The target is a rhodanese domain protein from Eubacteriales: MNEFRNINVNELEDIMDKINLIDIREKDEYELKSLKYTKNIPMHELLENYDDYLNTDEEYYLICETGRRSFITAAELADAGYRVINVSGGTSGYLGEKLN

The starting binder is a 65-residue minibinder: MSFKISEEEFNRLRRRLIYAASSEKVSEEQVDSAFEGLRELAKENGIPVEEVDRAREYVKEGMEQ

Predicted structure:
């Protein structure tokens, strides 16, 4: 089964420091504006090397700018057997204050 | 003329296409055209087209995000 869930970025507010949240944007996007408690692994690096970054025993939330890149990446990783959740709305849709 | 590639090489091409298609500068028409080409390559090499069709659908759904 290769389904994955979607969750809006603003629903993460109370759990953001307790999950594996990966920002898949490019490094320069990440440095300009990014959520706290995130690890930056650009989409191309993640897609080419996911077995080096991810563990099938862990759950990973994927975020990008708007949800487009992370949706596509979540679908690919779910097909590869990983437990992933897409964060819809992305960094640009985040209404809170937990920014780097 | 059939072009022989391994399933591993094909999957690498599929992932690169997925990454390229994730760009906001790419239209749905360009996505459809690119994936149709990948689909033909899969058929020529005996690789199931279901993975190509599924990837195209994910990309197009992502474009609506």
């Amino acid at each position: 089964m290769n389904e994955f869930r979607n969750i809006n970025v603003n629903e993460l507010e109370d759990i953001m420091d307790k999950i594996n949240l990966i920002d898949i944007r490019e490094k320069d996007e990440y440095e300009l504006k990014s959520l706290k408690y995130t690890k930056n692994i650009p989409m191309h690096e993640l897609l080419e090397n996911y077995d080096d970054y991810l563990n099938t025993d862990e759950e990973y939330y994927l975020i990008c700018e708007t949800g487009r890149r992370s949706f596509i990446t979540a679908a690919e990783l779910a097909d590869a057997g990983y437990r992933v959740i897409n964060v819809s709305g992305g960094t640009s849709g985040y209404l809170g204050e937990k920014l780097n | 003329m059939s072009f022989k590639i391994s399933e591993e090489e094909f999957n690498r091409l599929r992932r690169r296409l997925i990454y390229a298609a994730s760009s906001e500068k790419v239209s749905e028409e360009q996505v459809d055209s690119a994936f149709e080409g990948l689909r033909e390559l899969a058929k020529e090499n005996g690789i199931p087209v279901e993975e190509v069709d599924r990837a195209r659908e994910y990309v197009k759904e992502g474009m609506e995000q």

The target site has a hydrophobic patch, including Met43, Leu47, Phe71 and Ile72, along with basic Arg68 and Arg69 and acidic Glu48, Glu76 and Asp79. The binder meets it with its first and third helices, and all mutations are in the binder. Every structure and outcome here is computed, not measured.

## Design 1

Binder Ser22 rests on target Met43 and forms a backbone hydrogen bond with Arg68, while binder Glu24 grazes target Thr66 and Arg68. Is there any benefit from serine 22 to alanine with glutamate 24 to glycine?

None: the pair is a large predicted liability, with no reliable placement on the target. Glycine may loosen the loop too much.

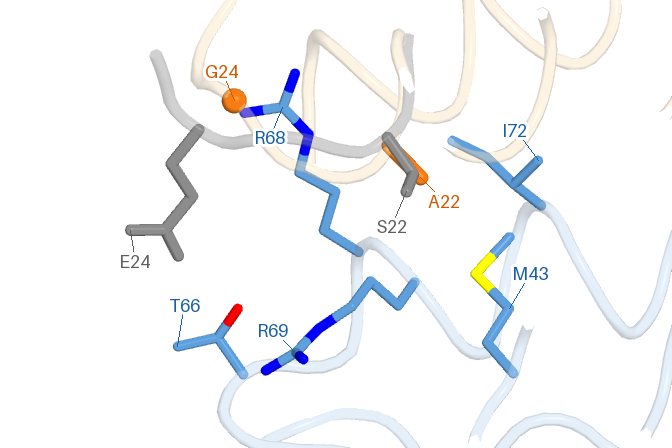
Serine 22 to alanine and glutamate 24 to glycine (old side chains gray, new orange), with target Met43 and Arg68 (blue). These views use one predicted model apiece and draw its polar contacts as dashes; a bond that most other predictions lack is treated as absent in the text.

## Design 2

Binder Arg14 forms a salt bridge with target Glu76, and binder Gln65 lies against target Arg68 and Phe71. Does arginine 14 to lysine with glutamine 65 to asparagine make a stronger partner?

No, a far weaker one is predicted, and its pose is uncertain. Both mutations preserve chemistry but shorten the side chain, so reach may matter.

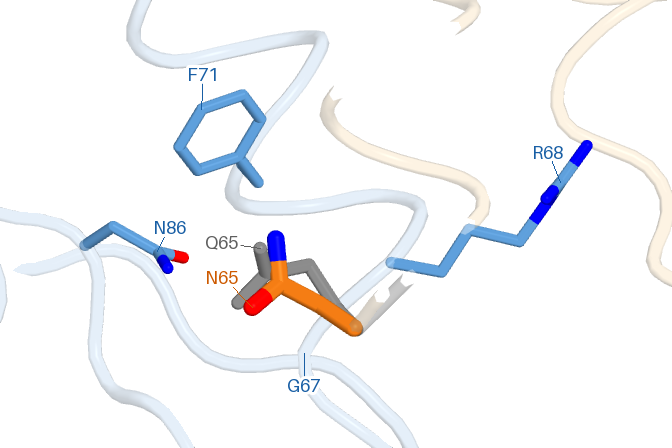
Glutamine 65 to asparagine, with target Arg68 and Phe71.

## Design 3

In the binder, Glu24 brushes target Thr66 and Arg68, Glu51 has no lasting contact, and Tyr58 covers target Ala75. Should glutamate 24 to leucine, glutamate 51 to arginine and tyrosine 58 to glycine worsen binding?

Yes, predicted binding is far worse, with no dependable pose. Glycine may destabilize the third helix, though its effect is not isolated.

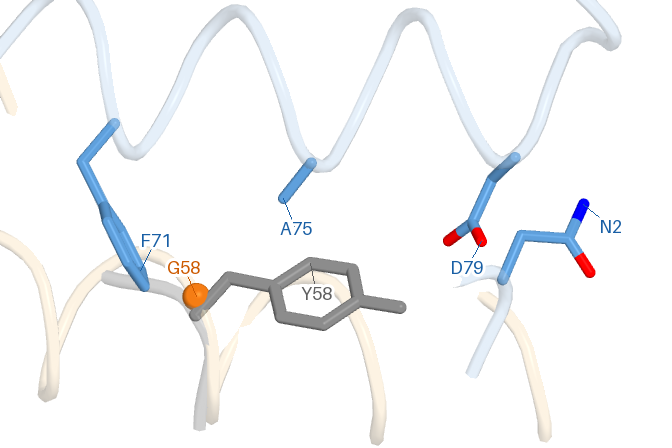
Tyrosine 58 to glycine, with target Phe71 and Ala75.

## Design 4

The binder's Glu51 is again unengaged, its Tyr58 covers target Ala75, and its Met63 leans on target Arg68. Do glutamate 51 to arginine, tyrosine 58 to alanine and methionine 63 to leucine leave the target bound more firmly?

Yes, far more firmly in the prediction, and this becomes the parent sequence. Binder Arg51 forms salt bridges with target Glu76 and Asp79, while Ala58 and Leu63 only skim the target. Binder Arg16 and Ile18 gain contacts with target Glu48 and Glu76, respectively. Reversing the charge beside an acidic patch probably helps, and alanine may preserve the helix better than glycine.

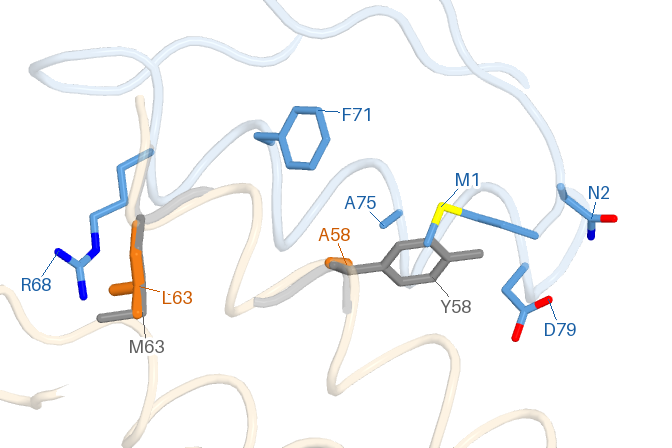
Tyrosine 58 to alanine and methionine 63 to leucine, with target Arg68, Phe71 and Ala75.

## Design 5

Binder Ser22 still contacts target Met43 and Arg68, and binder Glu24 grazes the latter. Does serine 22 to alanine with glutamate 24 to leucine help or hurt?

It helps predicted binding, and both mutations join the parent sequence. Binder Ala22 keeps serine's contacts and Leu24 makes no steady ones, so contacts do not explain the gain. The result casts suspicion on the glycine in design 1.

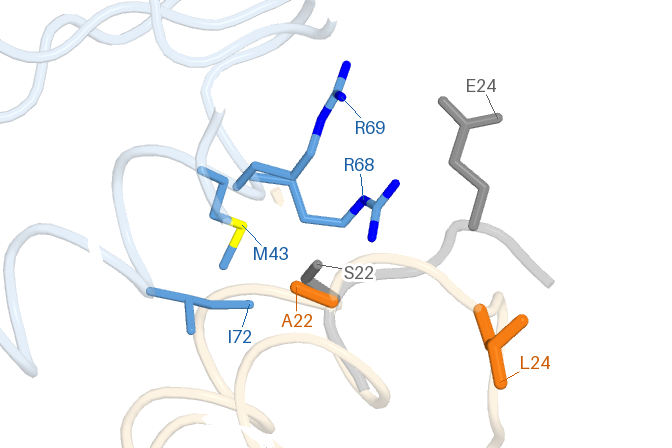
Serine 22 to alanine and glutamate 24 to leucine, with target Met43 and Arg68.

## Design 6

Binder Arg51 pairs with target Glu76 and Asp79, and binder Val59 sits on target Ile72. Is anything gained from arginine 51 to tyrosine with valine 59 to methionine?

No, the predicted cost is large. Binder Met59 still meets target Ile72, but binder Tyr51 is unengaged and Arg15 leaves target Glu76. The lost salt bridges are the likely cause.

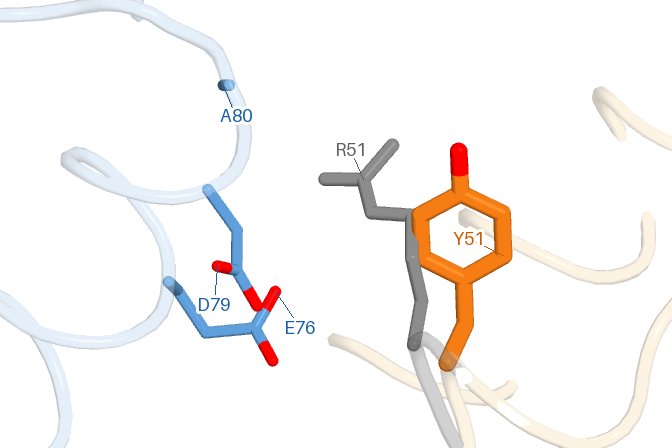
Arginine 51 to tyrosine, with target Glu76 and Asp79.

## Design 7

Binder Arg14 and Arg51 both pair with target Glu76, and Arg51 also with target Asp79. Does arginine 14 to glutamine with arginine 51 to lysine give a stronger partner?

No, it is modelled as much weaker. Binder Gln14 and Lys51 merely brush target Glu76 and Asp79, respectively. Lysine keeps the charge, but spanning both acids may take arginine's broad tip.

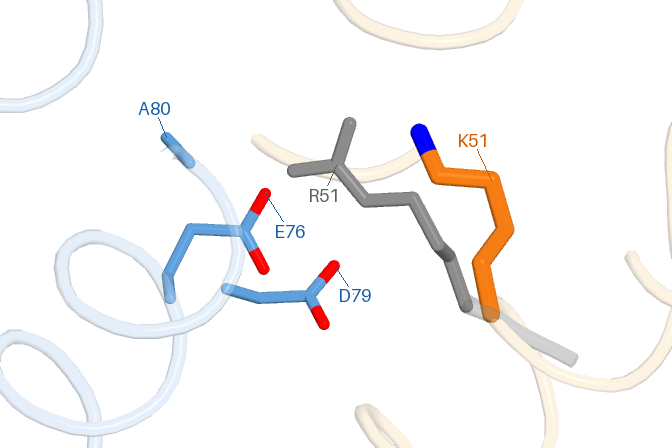
Arginine 51 to lysine, with target Glu76 and Asp79.

## Design 8

In the binder, Tyr19 lies on target Met43 and His44, Val59 on target Ile72, and Glu61 on target Phe71. Should a design with tyrosine 19 to serine, valine 59 to tryptophan and glutamate 61 to glutamine bind worse?

Yes, it is predicted to be far worse. Binder Ser19 loses target Met43, and binder Ala22 loses its bond to target Arg68, although binder Trp59 reaches that arginine and Gln61 retains target Phe71. Lost aromatic packing or tryptophan's bulk could be responsible.

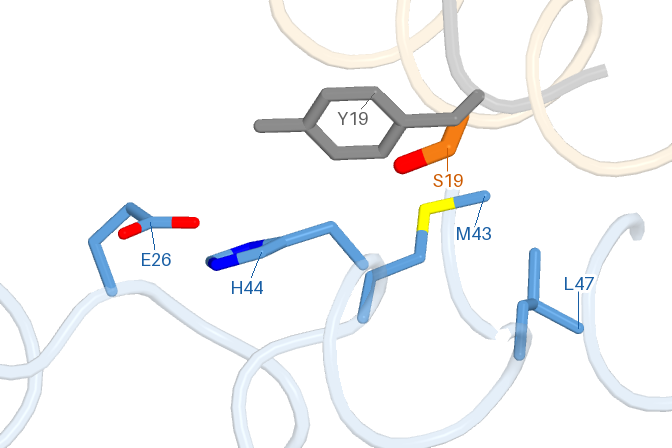
Tyrosine 19 to serine, with target Met43 and His44.

## Design 9

Binder Gly62 skims target Arg68, Phe71 and Ile72, while binder Gln65 rests on target Gly67, Arg68 and Phe71. Does glycine 62 to glutamate with glutamine 65 to glycine tighten the hold?

No, the computed hold is much looser, with no trustworthy pose. Position 62 may lack room for a side chain, and glycine at 65 probably sacrifices packing.

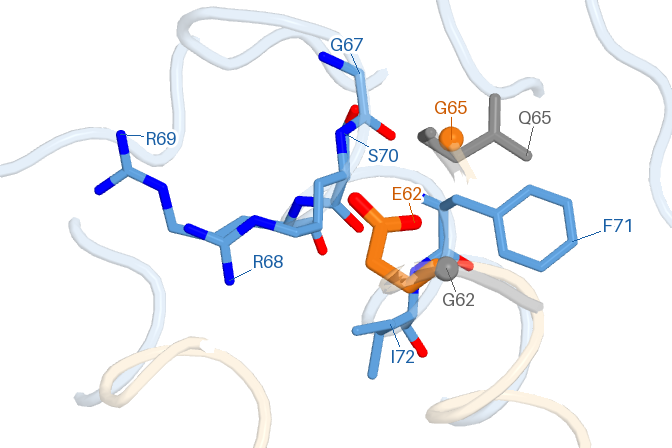
Glycine 62 to glutamate and glutamine 65 to glycine, overlaid on the earlier pose with target Arg68 and Phe71.

## Design 10

Binder Phe3 makes no stable contact, and Leu63 grazes target Arg68. Does phenylalanine 3 to glutamate with leucine 63 to methionine help or hurt?

It hurts predicted binding. Binder Met63 settles against target Arg68 and binder Glu3 stays unengaged, so the contacts leave the loss unexplained.

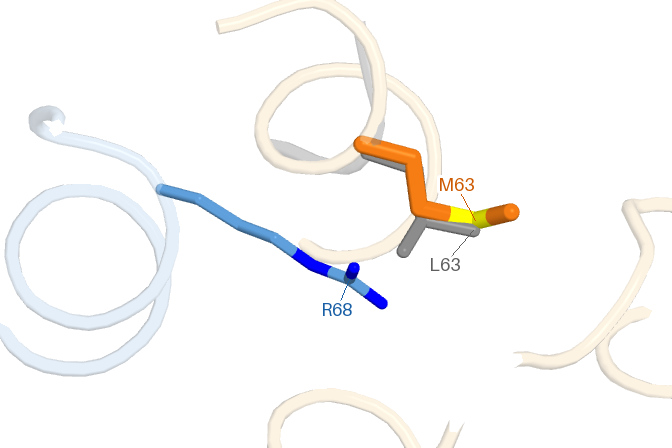
Leucine 63 to methionine, with target Arg68.

## Design 11

Binder Arg14 and Arg51 share target Glu76, and Arg51 also holds target Asp79. Is there any benefit from arginine 14 to asparagine with arginine 51 to glutamate?

None: the predicted penalty is heavy and the placement unreliable. Removing both arginines' salt bridges and setting an acid beside acids likely explains it.

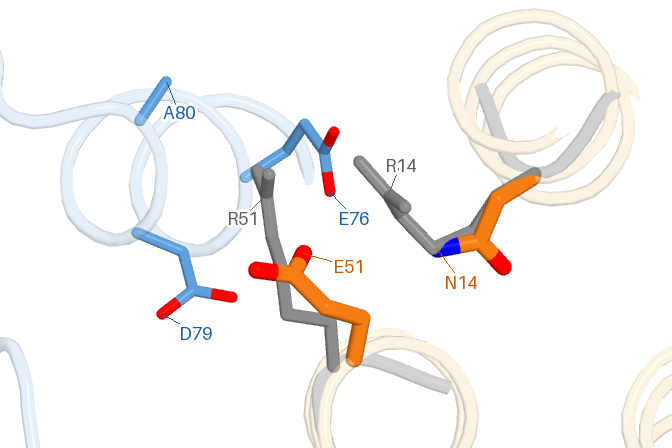
Arginine 14 to asparagine and arginine 51 to glutamate, overlaid on the earlier pose with target Glu76 and Asp79.

## Design 12

Binder Arg15 hydrogen-bonds to the target's Leu47 backbone and lies along its Leu47, Tyr50 and Glu76. Binder Ala58 skims target Phe71, Ile72 and Ala75. Does arginine 15 to glutamate with alanine 58 to glycine make a stronger partner?

No, a far weaker one is expected, without a clear pose. Glutamate may repel the target's acids, and glycine may again weaken the helix.

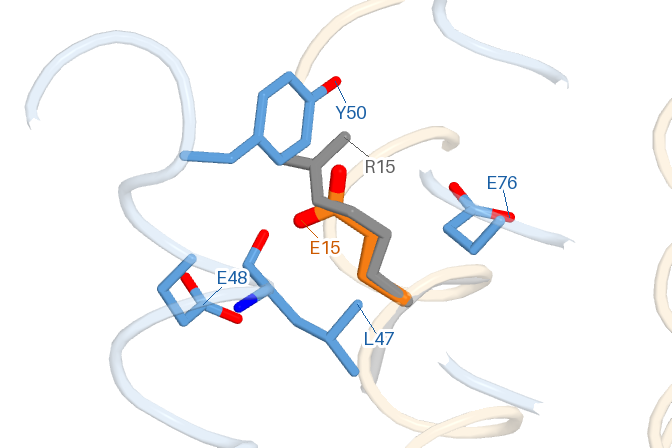
Arginine 15 to glutamate, overlaid on the earlier pose with target Leu47, Glu48 and Glu76.

## Design 13

Binder Ala22 contacts target Met43 and Arg68, and binder Gly62 brushes target Arg68, Phe71 and Ile72. Should alanine 22 to leucine with glycine 62 to asparagine worsen binding?

Yes, predicted binding falls sharply and no convincing pose emerges. Either larger side chain could push the helices off the target.

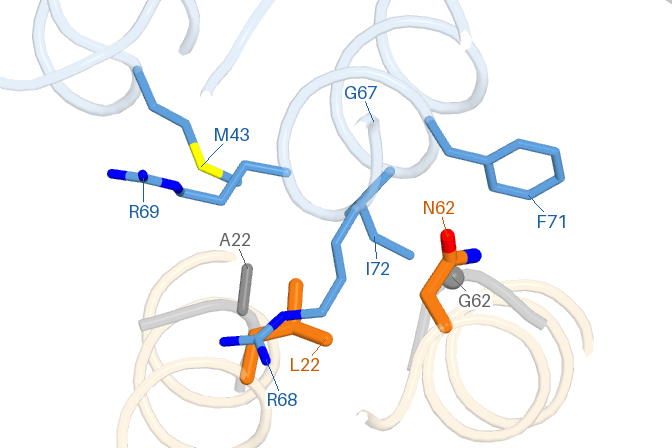
Alanine 22 to leucine and glycine 62 to asparagine, with target Met43, Arg68 and Ile72.

## Design 14

Binder Asn11 has no lasting contact, and Ala21 grazes target Arg68. Does asparagine 11 to glutamate with alanine 21 to methionine leave the target bound more firmly?

Yes, more firmly as modelled, and both enter the parent sequence. Binder Met21 and Leu24 form backbone hydrogen bonds with target Arg68, and binder Ala22 gains target Ile72. These may outweigh binder Glu11 sitting near like-charged target Glu76, and some packing lost by binder Arg15 and Ile18.

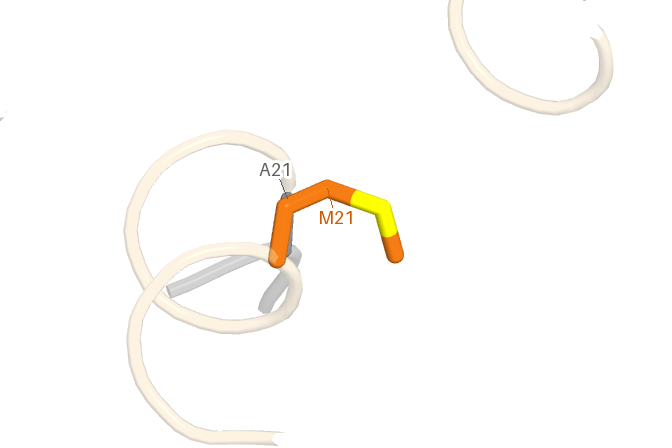
Alanine 21 to methionine, with no target residue close enough to draw.

## Design 15

Neither Ser23 nor Gly37 of the binder steadily touches the target. Does serine 23 to threonine with glycine 37 to arginine help or hurt?

Neither: predicted binding is about the same, so the parent sequence stands. Binder Thr23 only brushes target Arg69, and binder Arg37, on the second helix, remains unengaged.

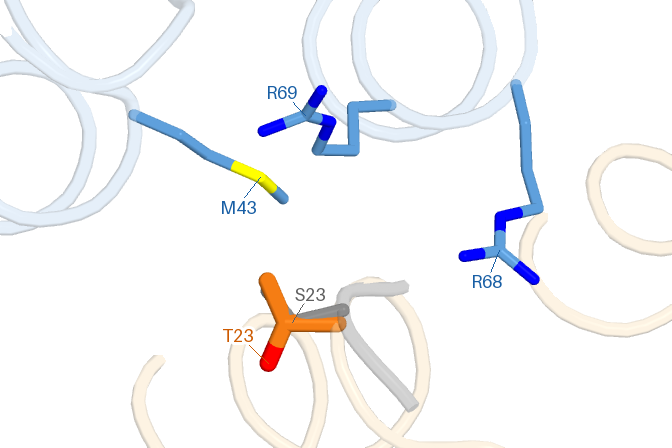
Serine 23 to threonine, with target Met43, Arg68 and Arg69.

## Design 16

The binder's Ala22 nestles among target Met43, Arg69 and Ile72, its Arg51 bridges target Glu76 and Asp79, and its Leu63 grazes target Arg68. Is anything gained from alanine 22 to serine, arginine 51 to glutamate and leucine 63 to methionine?

No, these reversions are a large predicted liability and leave the pose uncertain. Charge repulsion at position 51 is the likeliest cause, though all three may contribute.

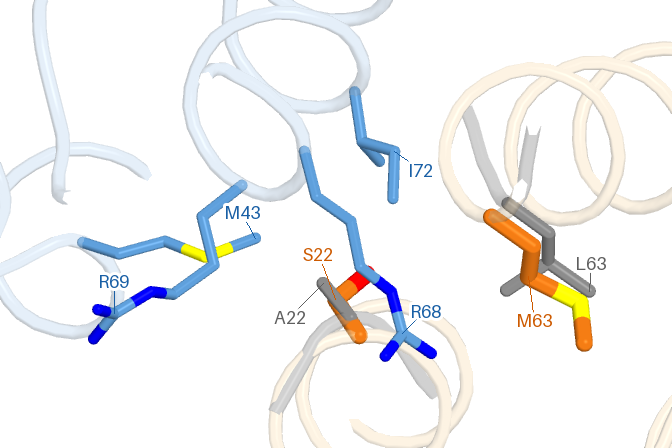
Alanine 22 to serine and leucine 63 to methionine, with target Met43, Arg68 and Ile72.

## Design 17

Binder Ser23 and Lys43 lack stable target contacts. Does serine 23 to threonine with lysine 43 to glutamate give a stronger partner?

No, a roughly equivalent one is predicted, and neither mutation is kept. Binder Thr23 rests on target Arg69 and binder Ala22 regains its backbone bond to target Arg68, apparently to little effect.

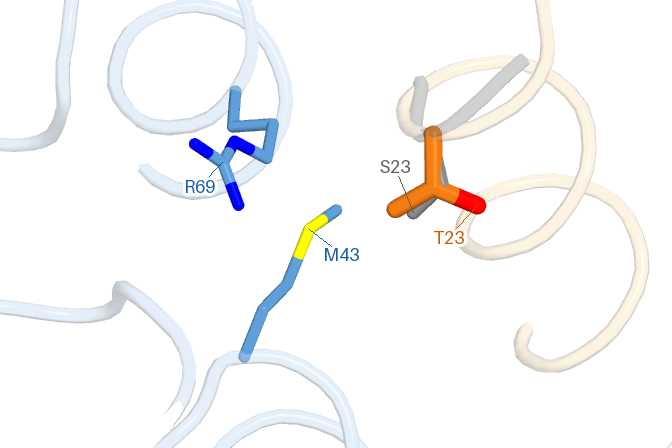
Serine 23 to threonine, with target Met43 and Arg69.

## What does this target want?

Design 14, which inherits the mutations of designs 4 and 5, is the best overall and is predicted to bind far better than the start: MSFKISEEEFERLRRRLIYAMASLKVSEEQVDSAFEGLRELAKENGIPVERVDRAREAVKEGLEQ

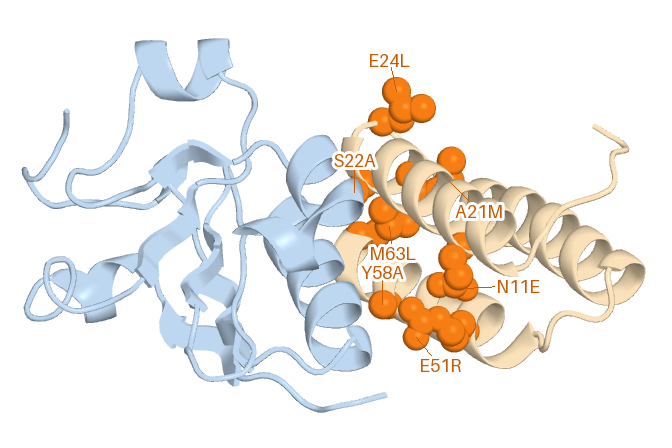
The final complex, with the target pale blue, the binder pale orange and side chains that differ from the start as orange spheres.

The predictions favor binder arginines facing the target's acids: Arg14 at Glu76, Arg16 at Glu48, Arg54 at Asp79, and Arg51 between Glu76 and Asp79. Binder Arg15 adds a hydrogen bond to the target's Leu47 backbone.

They also favor covering the hydrophobic patch. The binder's aromatic Tyr19 lies on target Met43 and His44 and bonds to target Glu26, its Val59 meets target Ile72, and its long Glu61 and Gln65 side chains rest on target Phe71. Small residues seem to suit binder positions 22, 58 and 62, while positions 21 and 24 hold target Arg68 through backbone bonds.

Because the mutations come in groups, single causes remain inferences. Still, the predictions argue against replacing the binder's arginines at 14, 15 or 51, adding bulk at 22 or 62, and placing glycine at 24, 58 or 65.